# Recognizing an arginine-rich surface on the DOK3 PTB domain

A surface that mixes positive charge, exposed backbone and nonpolar side chains poses several chemical problems at once. Polar groups that give up water need new partners, while nonpolar groups need a close fit. The IRS-type PTB domain of human Docking protein 3 (DOK3) presented such a site, with a strand edge, an arginine-bearing loop and a C-terminal tail containing leucine and proline.

Target sequence: EVGEFPVVVQRTEAATRCQLKGPALLVLGPDAIQLREAKGTQALYSWPYHFLRKFGSDKGVFSFEAGRRCHSGEGLFAFSTPCAPDLCRAVAGAIARQRERLPEL

The starting binder was a helical miniprotein of 63 residues: MSEEEREFLRKLRRLEREVRRKKNLSPEEVEEIKNKFEDLMEEFGYPLELGFRILHEIFLANQ

This is the structural model for those sequences.
């Protein structure tokens, strides 16, 4: 399932480095989170679920920590949205669906 | 279990032992350990979140 979530990019070191701020759309694809311009279809960044170190939501903010292989570079990205819990749940589901055969630990 | 899975487990167990031997980790040592786990997950194509979850469990057990 694919979802589109209007968000406001929060100021973090990683967002500043990527020149990301203000209103945008987070689009949950089958393999990645995409950030798109609020007024268009242009994708700005894509974060494969496989390369997320961690993610979560708190008080209307959804966040994730990108790993080293992300095109954005590593670091924390945070987004204000009333749908933060729904976003977090959807990302967790997408990661679970990408879990391949892993050795029993 | 495949040979690739056996190699992953051998490397994972080695990293676990390395972490368990260390006490009073500095912030720099913690970052080095995080990088090693990230390297391991990337080498085998496994999700990074799984590696960081494993590392978190190791840190909790060391308390």
């Amino acid at each position: 399932e694919v979802g589109e979530f209007p968000v406001v990019v929060q100021r973090t070191e990683a967002a500043t480095r990527c020149q990301l701020k203000g209103p945008a759309l987070l689009v949950l694809g089958p393999d990645a989170i995409q950030l798109r311009e609020a007024k268009g279809t242009q994708a700005l960044y894509s974060w494969p679920y496989h390369f997320l170190r961690k993610f979560g939501s708190d008080k209307g903010v959804f966040s994730f920590e990108a790993g080293r292989r992300c095109h954005s570079g590593e670091g924390l990205f945070a987004f204000s949205t009333p749908c933060a819990p729904d976003l977090c749940r959807a990302v967790a589901g997408a990661i679970a669906r990408q879990r391949e055969r892993l050795p029993e630990l | 279990m495949s040979e690739e899975e056996r190699e992953f487990l051998r490397k994972l167990r080695r990293l676990e032992r390395e972490v368990r031997r260390k006490k009073n980790l500095s912030p720099e040592e913690v970052e080095e350990i995080k990088n090693k786990f990230e390297d391991l997950m990337e080498e085998f194509g496994y999700p990074l979140e799984l590696g960081f979850r494993i590392l978190h469990e190791i840190f909790l057990a060391n308390q």

All structures and binding effects described here were predicted by computation, and none was measured. Each design was made from, and compared with, the best binder so far, called the reference.

## The strand edge and its flanks

Introducing L48V into the starting binder left its predicted affinity about the same, and the mutation was not kept. Binder L48, in helix 3, made a backbone-to-backbone hydrogen bond with target H50 and rested against target F51 and R53. Valine preserved all of this, although some contacts shifted elsewhere, suggesting that a smaller aliphatic side chain could do the same job.

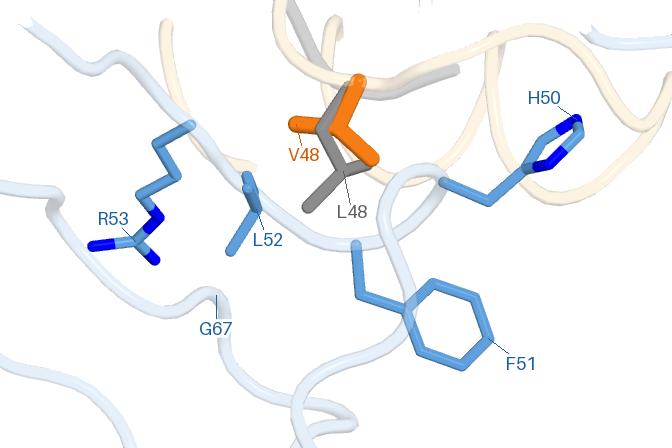
L48V beside target H50, F51, L52 and R53, with the old side chain in gray, the new one in orange and target residues in blue. Dashes in these pictures mark polar contacts in a single prediction; a bond that most other predictions lack is treated as absent in the text.

When E38Y was introduced into the reference, predicted binding declined. From helix 2, binder E38 had formed salt bridges with target R53 and R68 and a hydrogen bond to the R68 backbone. The tyrosine variant could not be placed reliably on the target. A neutral ring cannot form those salt bridges, which probably accounted for the loss.

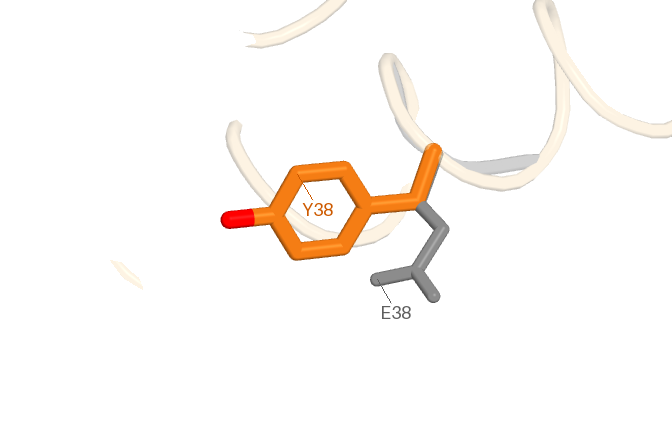
E38Y, with the reference binder superimposed on the new pose.

The mutation E5Y brought a decline in predicted binding. Binder E5, in helix 1, had lain against P103 in the target's tail. Aromatic rings often stack well on proline, but this design gave no dependable bound arrangement, and the cause of the decline remained unclear.

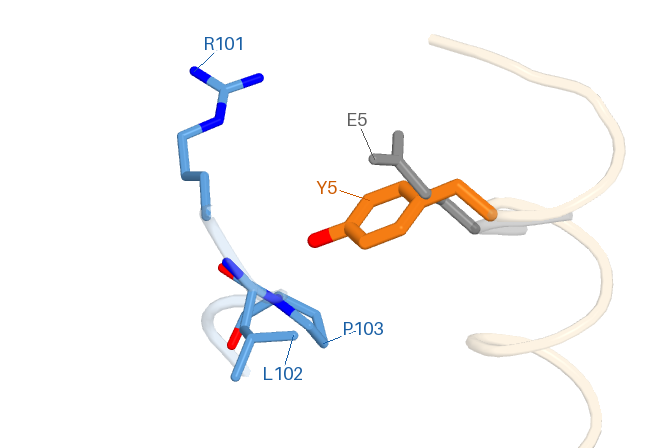
E5Y near target R101, L102 and P103.

In comparison to the reference, the binder carrying L48V and I58V showed a probable loss of predicted affinity. Binder I58, in helix 3, had no lasting contact with the target, and the new complex was too uncertain to show whether position 48 kept its partners. Since L48V alone had been tolerated, suspicion fell on I58V or the combination, perhaps through the binder's own packing.

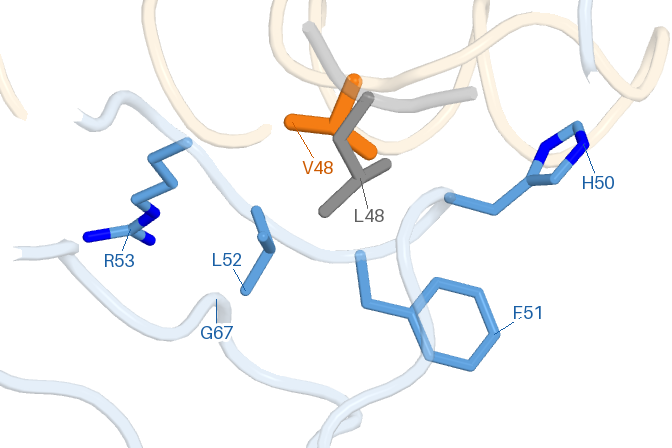
L48V with target H50, F51, L52, R53 and G67.

As a variant of the reference, the design with L9Y and L48F was predicted to bind about equally well, and it was not adopted. In helix 1, binder L9 had only grazed target E104 and L105, whereas Y9 lay against P103 and E104 and hydrogen-bonded to the E104 backbone. Binder F48 kept the backbone bond to target H50 and the contact with F51, but exchanged target R53 for G67 and R69. Binder E38 and E42 both lost their salt bridges to target R68. Gains at the tail may have offset losses at the loop.

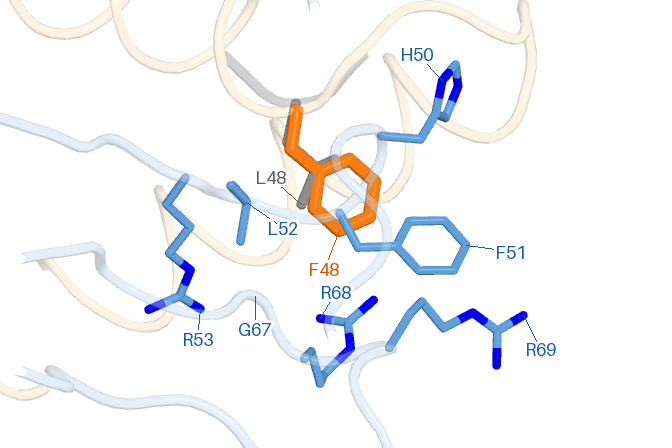
L48F among target H50, F51, R53, G67, R68 and R69.

Given P47S and G51N, the variant was expected to fall short of the reference in binding. Binder P47, in the loop before helix 3, had leaned on target H50, while binder G51, within that helix, had no regular target partner. No trustworthy pose emerged. Serine may have loosened the loop, or asparagine may have crowded a space suited to glycine, but the two effects were not separated.

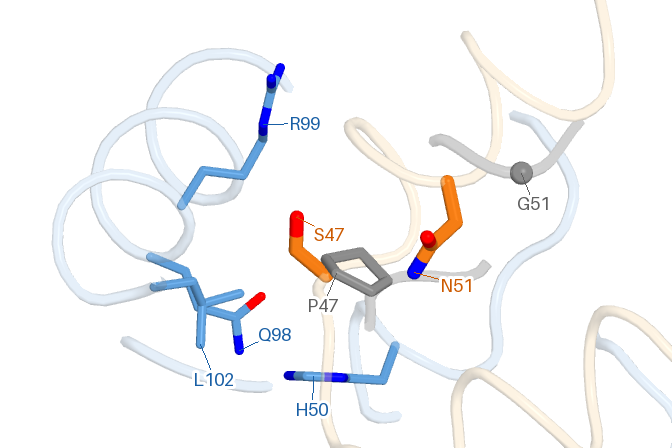
P47S and G51N with target H50, Q98, R99 and L102.

## Helix 2 and the arginine loop

Introducing E38Y and D39E together lowered the binder's predicted affinity. Both original residues had formed salt bridges with target R68, and E38 had also reached target R53. The variant's position on the target was unresolved. A longer acid at position 39 apparently could not make up for the missing carboxylate at 38.

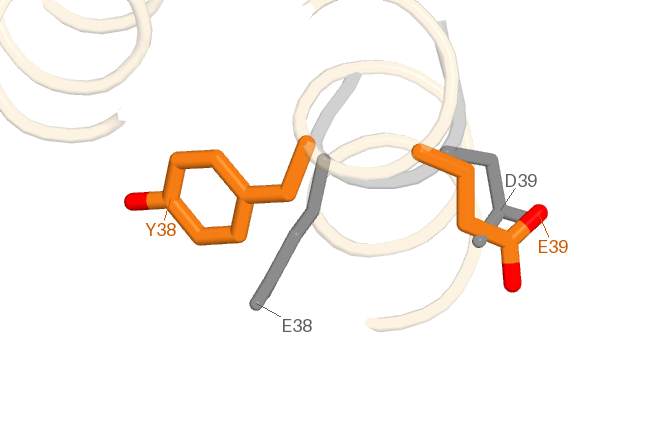
E38Y and D39E, with the reference binder overlaid on the new pose.

When E42V was introduced, predicted binding improved, and this design became the reference. Binder E42, in helix 2, had formed salt bridges with target R68 and R69. Valine gave up both but stayed against R69, and binder N35 gained a contact with target R68. Exposed salt bridges often repay little of the cost of shedding water, so a compact side chain against the hydrocarbon part of arginine may have been the better bargain.

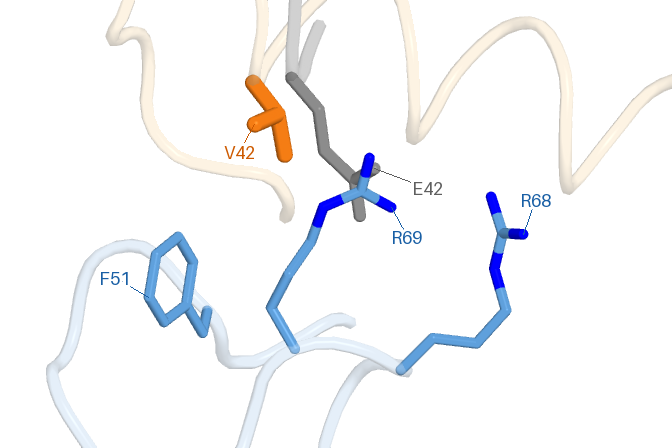
E42V beside target F51, R68 and R69.

Making the mutation V42M produced a drop in predicted binding. Methionine kept valine's contact with target R69 and also reached target F51, so the contacts alone did not explain the result. Like glutamate, methionine is long and flexible, and the position may have preferred a short side chain with little freedom to lose.

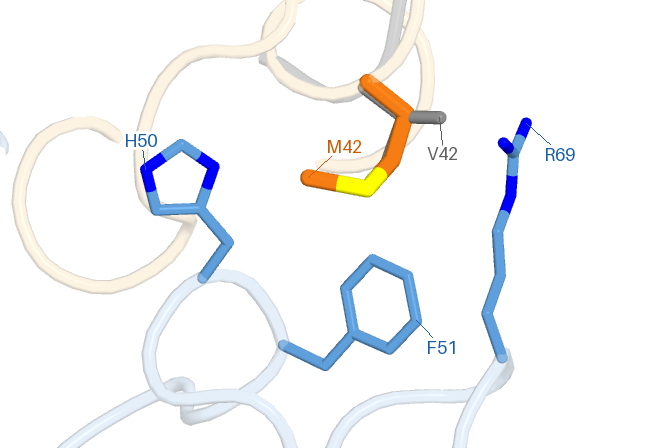
V42M beside target H50, F51 and R69.

Compared with the reference, the binder carrying V42E and L50D showed a large loss of predicted affinity. Binder V42 had touched target R69, and binder L50, in helix 3, had touched target L102. The variant had no well-defined binding mode. V42E undid the earlier gain, and L50D put a charge where two leucines had met. Both plausibly contributed, though aspartate's share was not isolated.

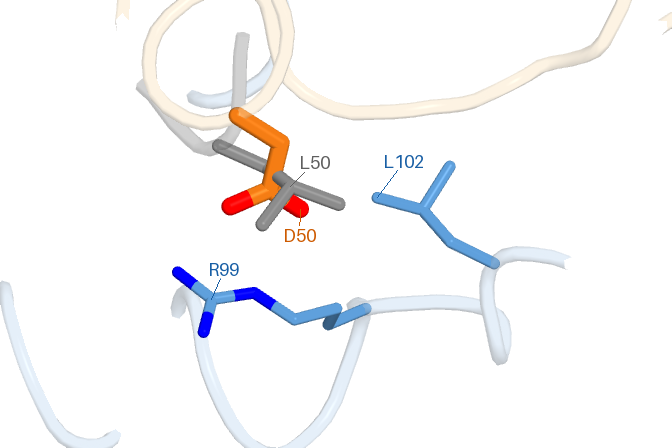
L50D near target R99 and L102.

The K34E variant was a stronger predicted binder than the reference, and the mutation was carried forward with E42V. Neither lysine nor glutamate at this helix 2 position made a persistent contact with the target. The gain may have come from longer-range electrostatics, since a positive charge became negative on a helix facing several target arginines.

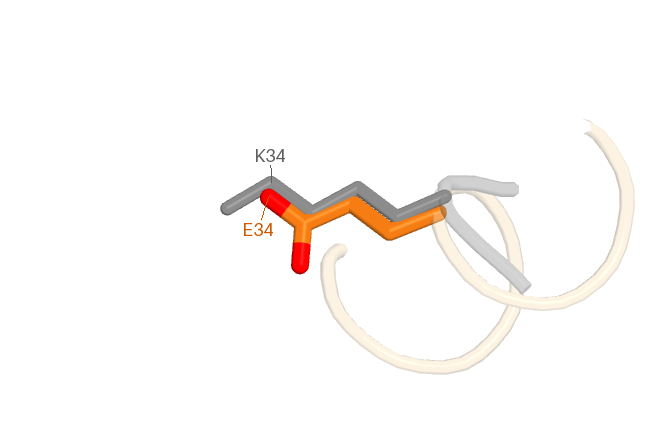
K34E, with no target residue near enough to be drawn.

## Helix 3 and the contacts around the strand

Given L48F alone, the variant was expected to bind far more weakly than the reference. The backbone bond to target H50 and the contact with F51 survived, but the ring again lay toward target G67 and R69 instead of R53. Binder E38 lost its salt bridge and packing with target R68, and binder G45 lost its hydrogen bond to target H50. The bulky ring seemed to disturb its neighbors. Its earlier tolerance may have depended on L9Y, although the reference had also changed since then.

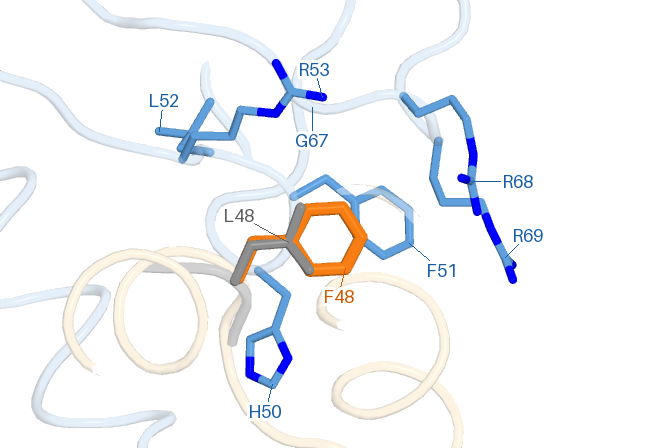
L48F with target H50, F51, R53, G67, R68 and R69.

Introducing R53D into the binder sharply lowered its predicted affinity. The binder's own R53, in helix 3, had sat near the like charge of target R99. Aspartate removed that repulsion but found no stable partner. Despite some new packing elsewhere, the salt bridge from binder E38 to target R68 was lost, as was the bond from binder G45 to target H50. Aspartate is a poor helix former and may have unsettled helix 3.

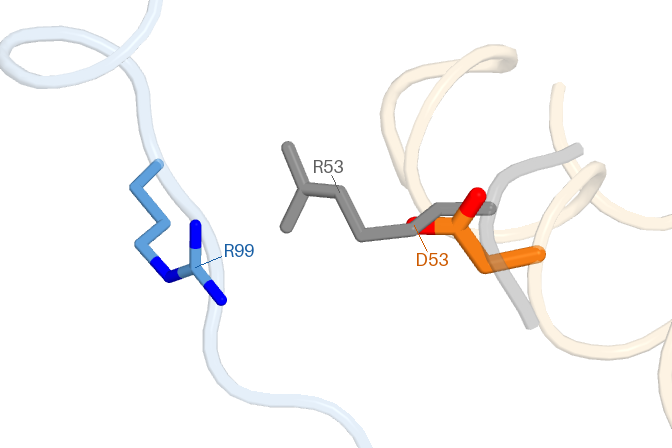
Binder mutation R53D near target R99.

When F52Y was introduced into the reference, predicted binding fell steeply. Binder F52, in helix 3, had lain against target R53, and tyrosine kept that contact while adding a hydrogen bond to it. Binder E38, however, lost its packing on target R68 and its bond to the R68 backbone. The hydroxyl may have been satisfied at the expense of a more valuable arrangement nearby.

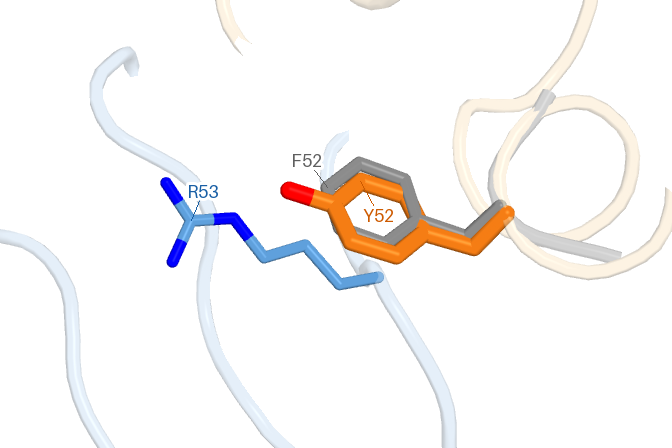
F52Y against target R53.

Pairing E49V with R53E gave an improvement in predicted binding, and both mutations joined the reference. Binder position 49, in helix 3, kept its backbone-to-backbone hydrogen bond with target L52, while its packing moved from target F55 to I95, a natural partner for valine. Binder E53 had no consistent target contact, but the repulsion with target R99 was gone. Binder F8 and L50 also gained contacts with target L102 and R99, respectively. Glutamate suits a helix better than aspartate, which might explain the contrast with R53D, but neither mutation could be credited alone.

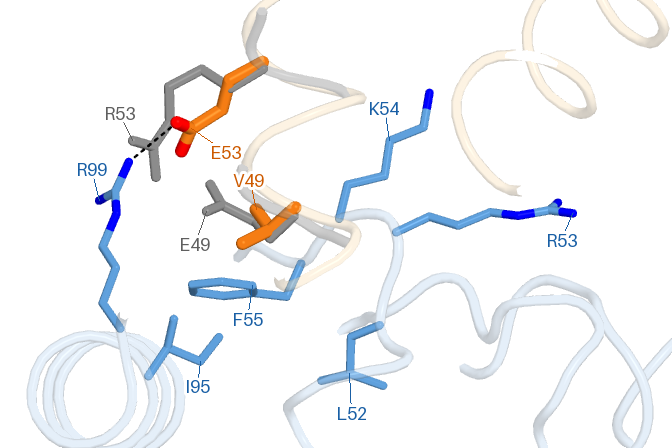
E49V and R53E with target L52, F55, I95 and R99.

Relative to the new reference, the binder carrying E38D and F52Y lost predicted affinity. The shorter D38 kept a salt bridge to target R53 but no longer engaged target R68. Binder Y52 lay against target R53 and K54 and hydrogen-bonded to K54. Binder E34 and N35 gained polar contacts with target R53, while binder G45 lost its bond to target H50. Aspartate's shorter reach may have mattered, but F52Y had already been harmful alone.

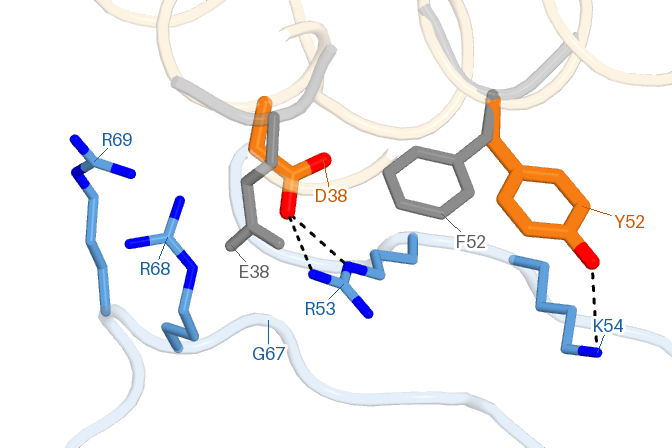
E38D and F52Y with target R53, K54, G67, R68 and R69.

As a variant of the reference, F52Q was a weaker predicted binder. Glutamine replaced the ring's packing against target R53 with a hydrogen bond to that residue's backbone. As with F52Y alone, binder E38 lost its packing and backbone bond with target R68. Together, these designs suggested that a plain aromatic face suited position 52 better than a hydrogen-bonding side chain.

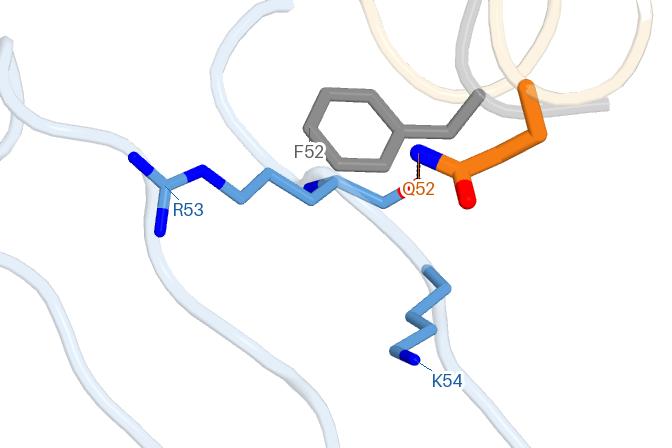
F52Q beside target R53 and K54.

## Between the strand and loop arginines

Given E38Y and I54G, the variant was expected to fall far short of the reference in binding. Binder E38 had bridged target R53 and R68, whereas binder I54, in helix 3, only brushed target L102. The complex could not be modelled with confidence. Losing the carboxylate was a likely cause, and glycine may also have weakened the helix.

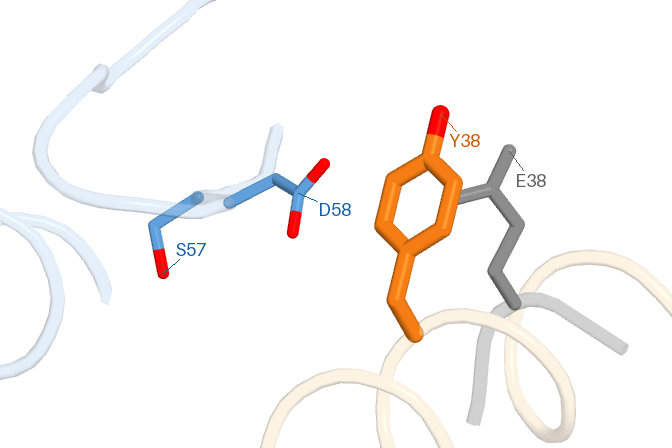
E38Y with target S57 and D58, the reference binder superimposed on the new pose.

Introducing E38Y alone into this reference greatly lowered its predicted affinity. No reliable placement was found, and the loss evidently did not require I54G. Although binder E38 lay near the like charge of target E74, its bonds to target R53 and R68 appeared to outweigh that cost, even with acids now present at binder positions 34 and 53.

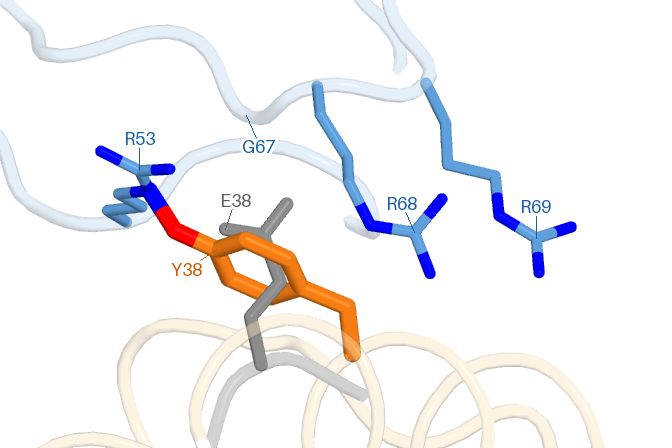
E38Y with target R53, G67, R68 and R69.

## The interface as a whole

The best design carried K34E, E42V, E49V and R53E: MSEEEREFLRKLRRLEREVRRKKNLSPEEVEEIENKFEDLMVEFGYPLVLGFEILHEIFLANQ

It was predicted to bind far better than the starting binder, and its interface was modelled with moderate confidence.

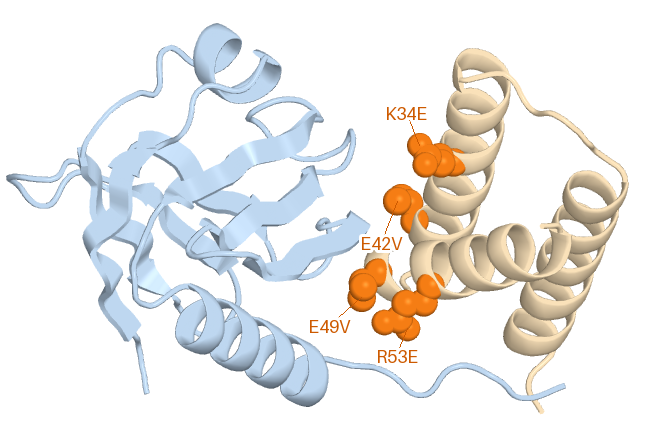
The final complex, with the target in pale blue, the binder in pale orange and the side chains of K34E, E42V, E49V and R53E as orange spheres.

The predictions favored a binder with glutamate at position 38, spanning target R53 and R68, and with the backbone of positions 48 and 49 bonded to target H50 and L52. Around these polar anchors they favored nonpolar side chains: leucine at 48 against target F51 (valine was tolerated in the starting binder), valine at 42 against target R69, and phenylalanine at 52 against target R53. Glutamate at binder position 34 helped without direct contact, and valine at 49 with glutamate at 53 helped as a pair. Keeping binder P47, L50 and G51 was also favored, though only on the evidence of double mutations.

The predictions disfavored tyrosine at binder positions 5 and 38, long side chains at 42, phenylalanine introduced alone at 48, polar groups at 52 and aspartate at 53. An added hydrogen bond or negative charge was no guarantee of stronger predicted binding on this basic surface, and the changes the predictions favored left binder E38 paired with both target arginines.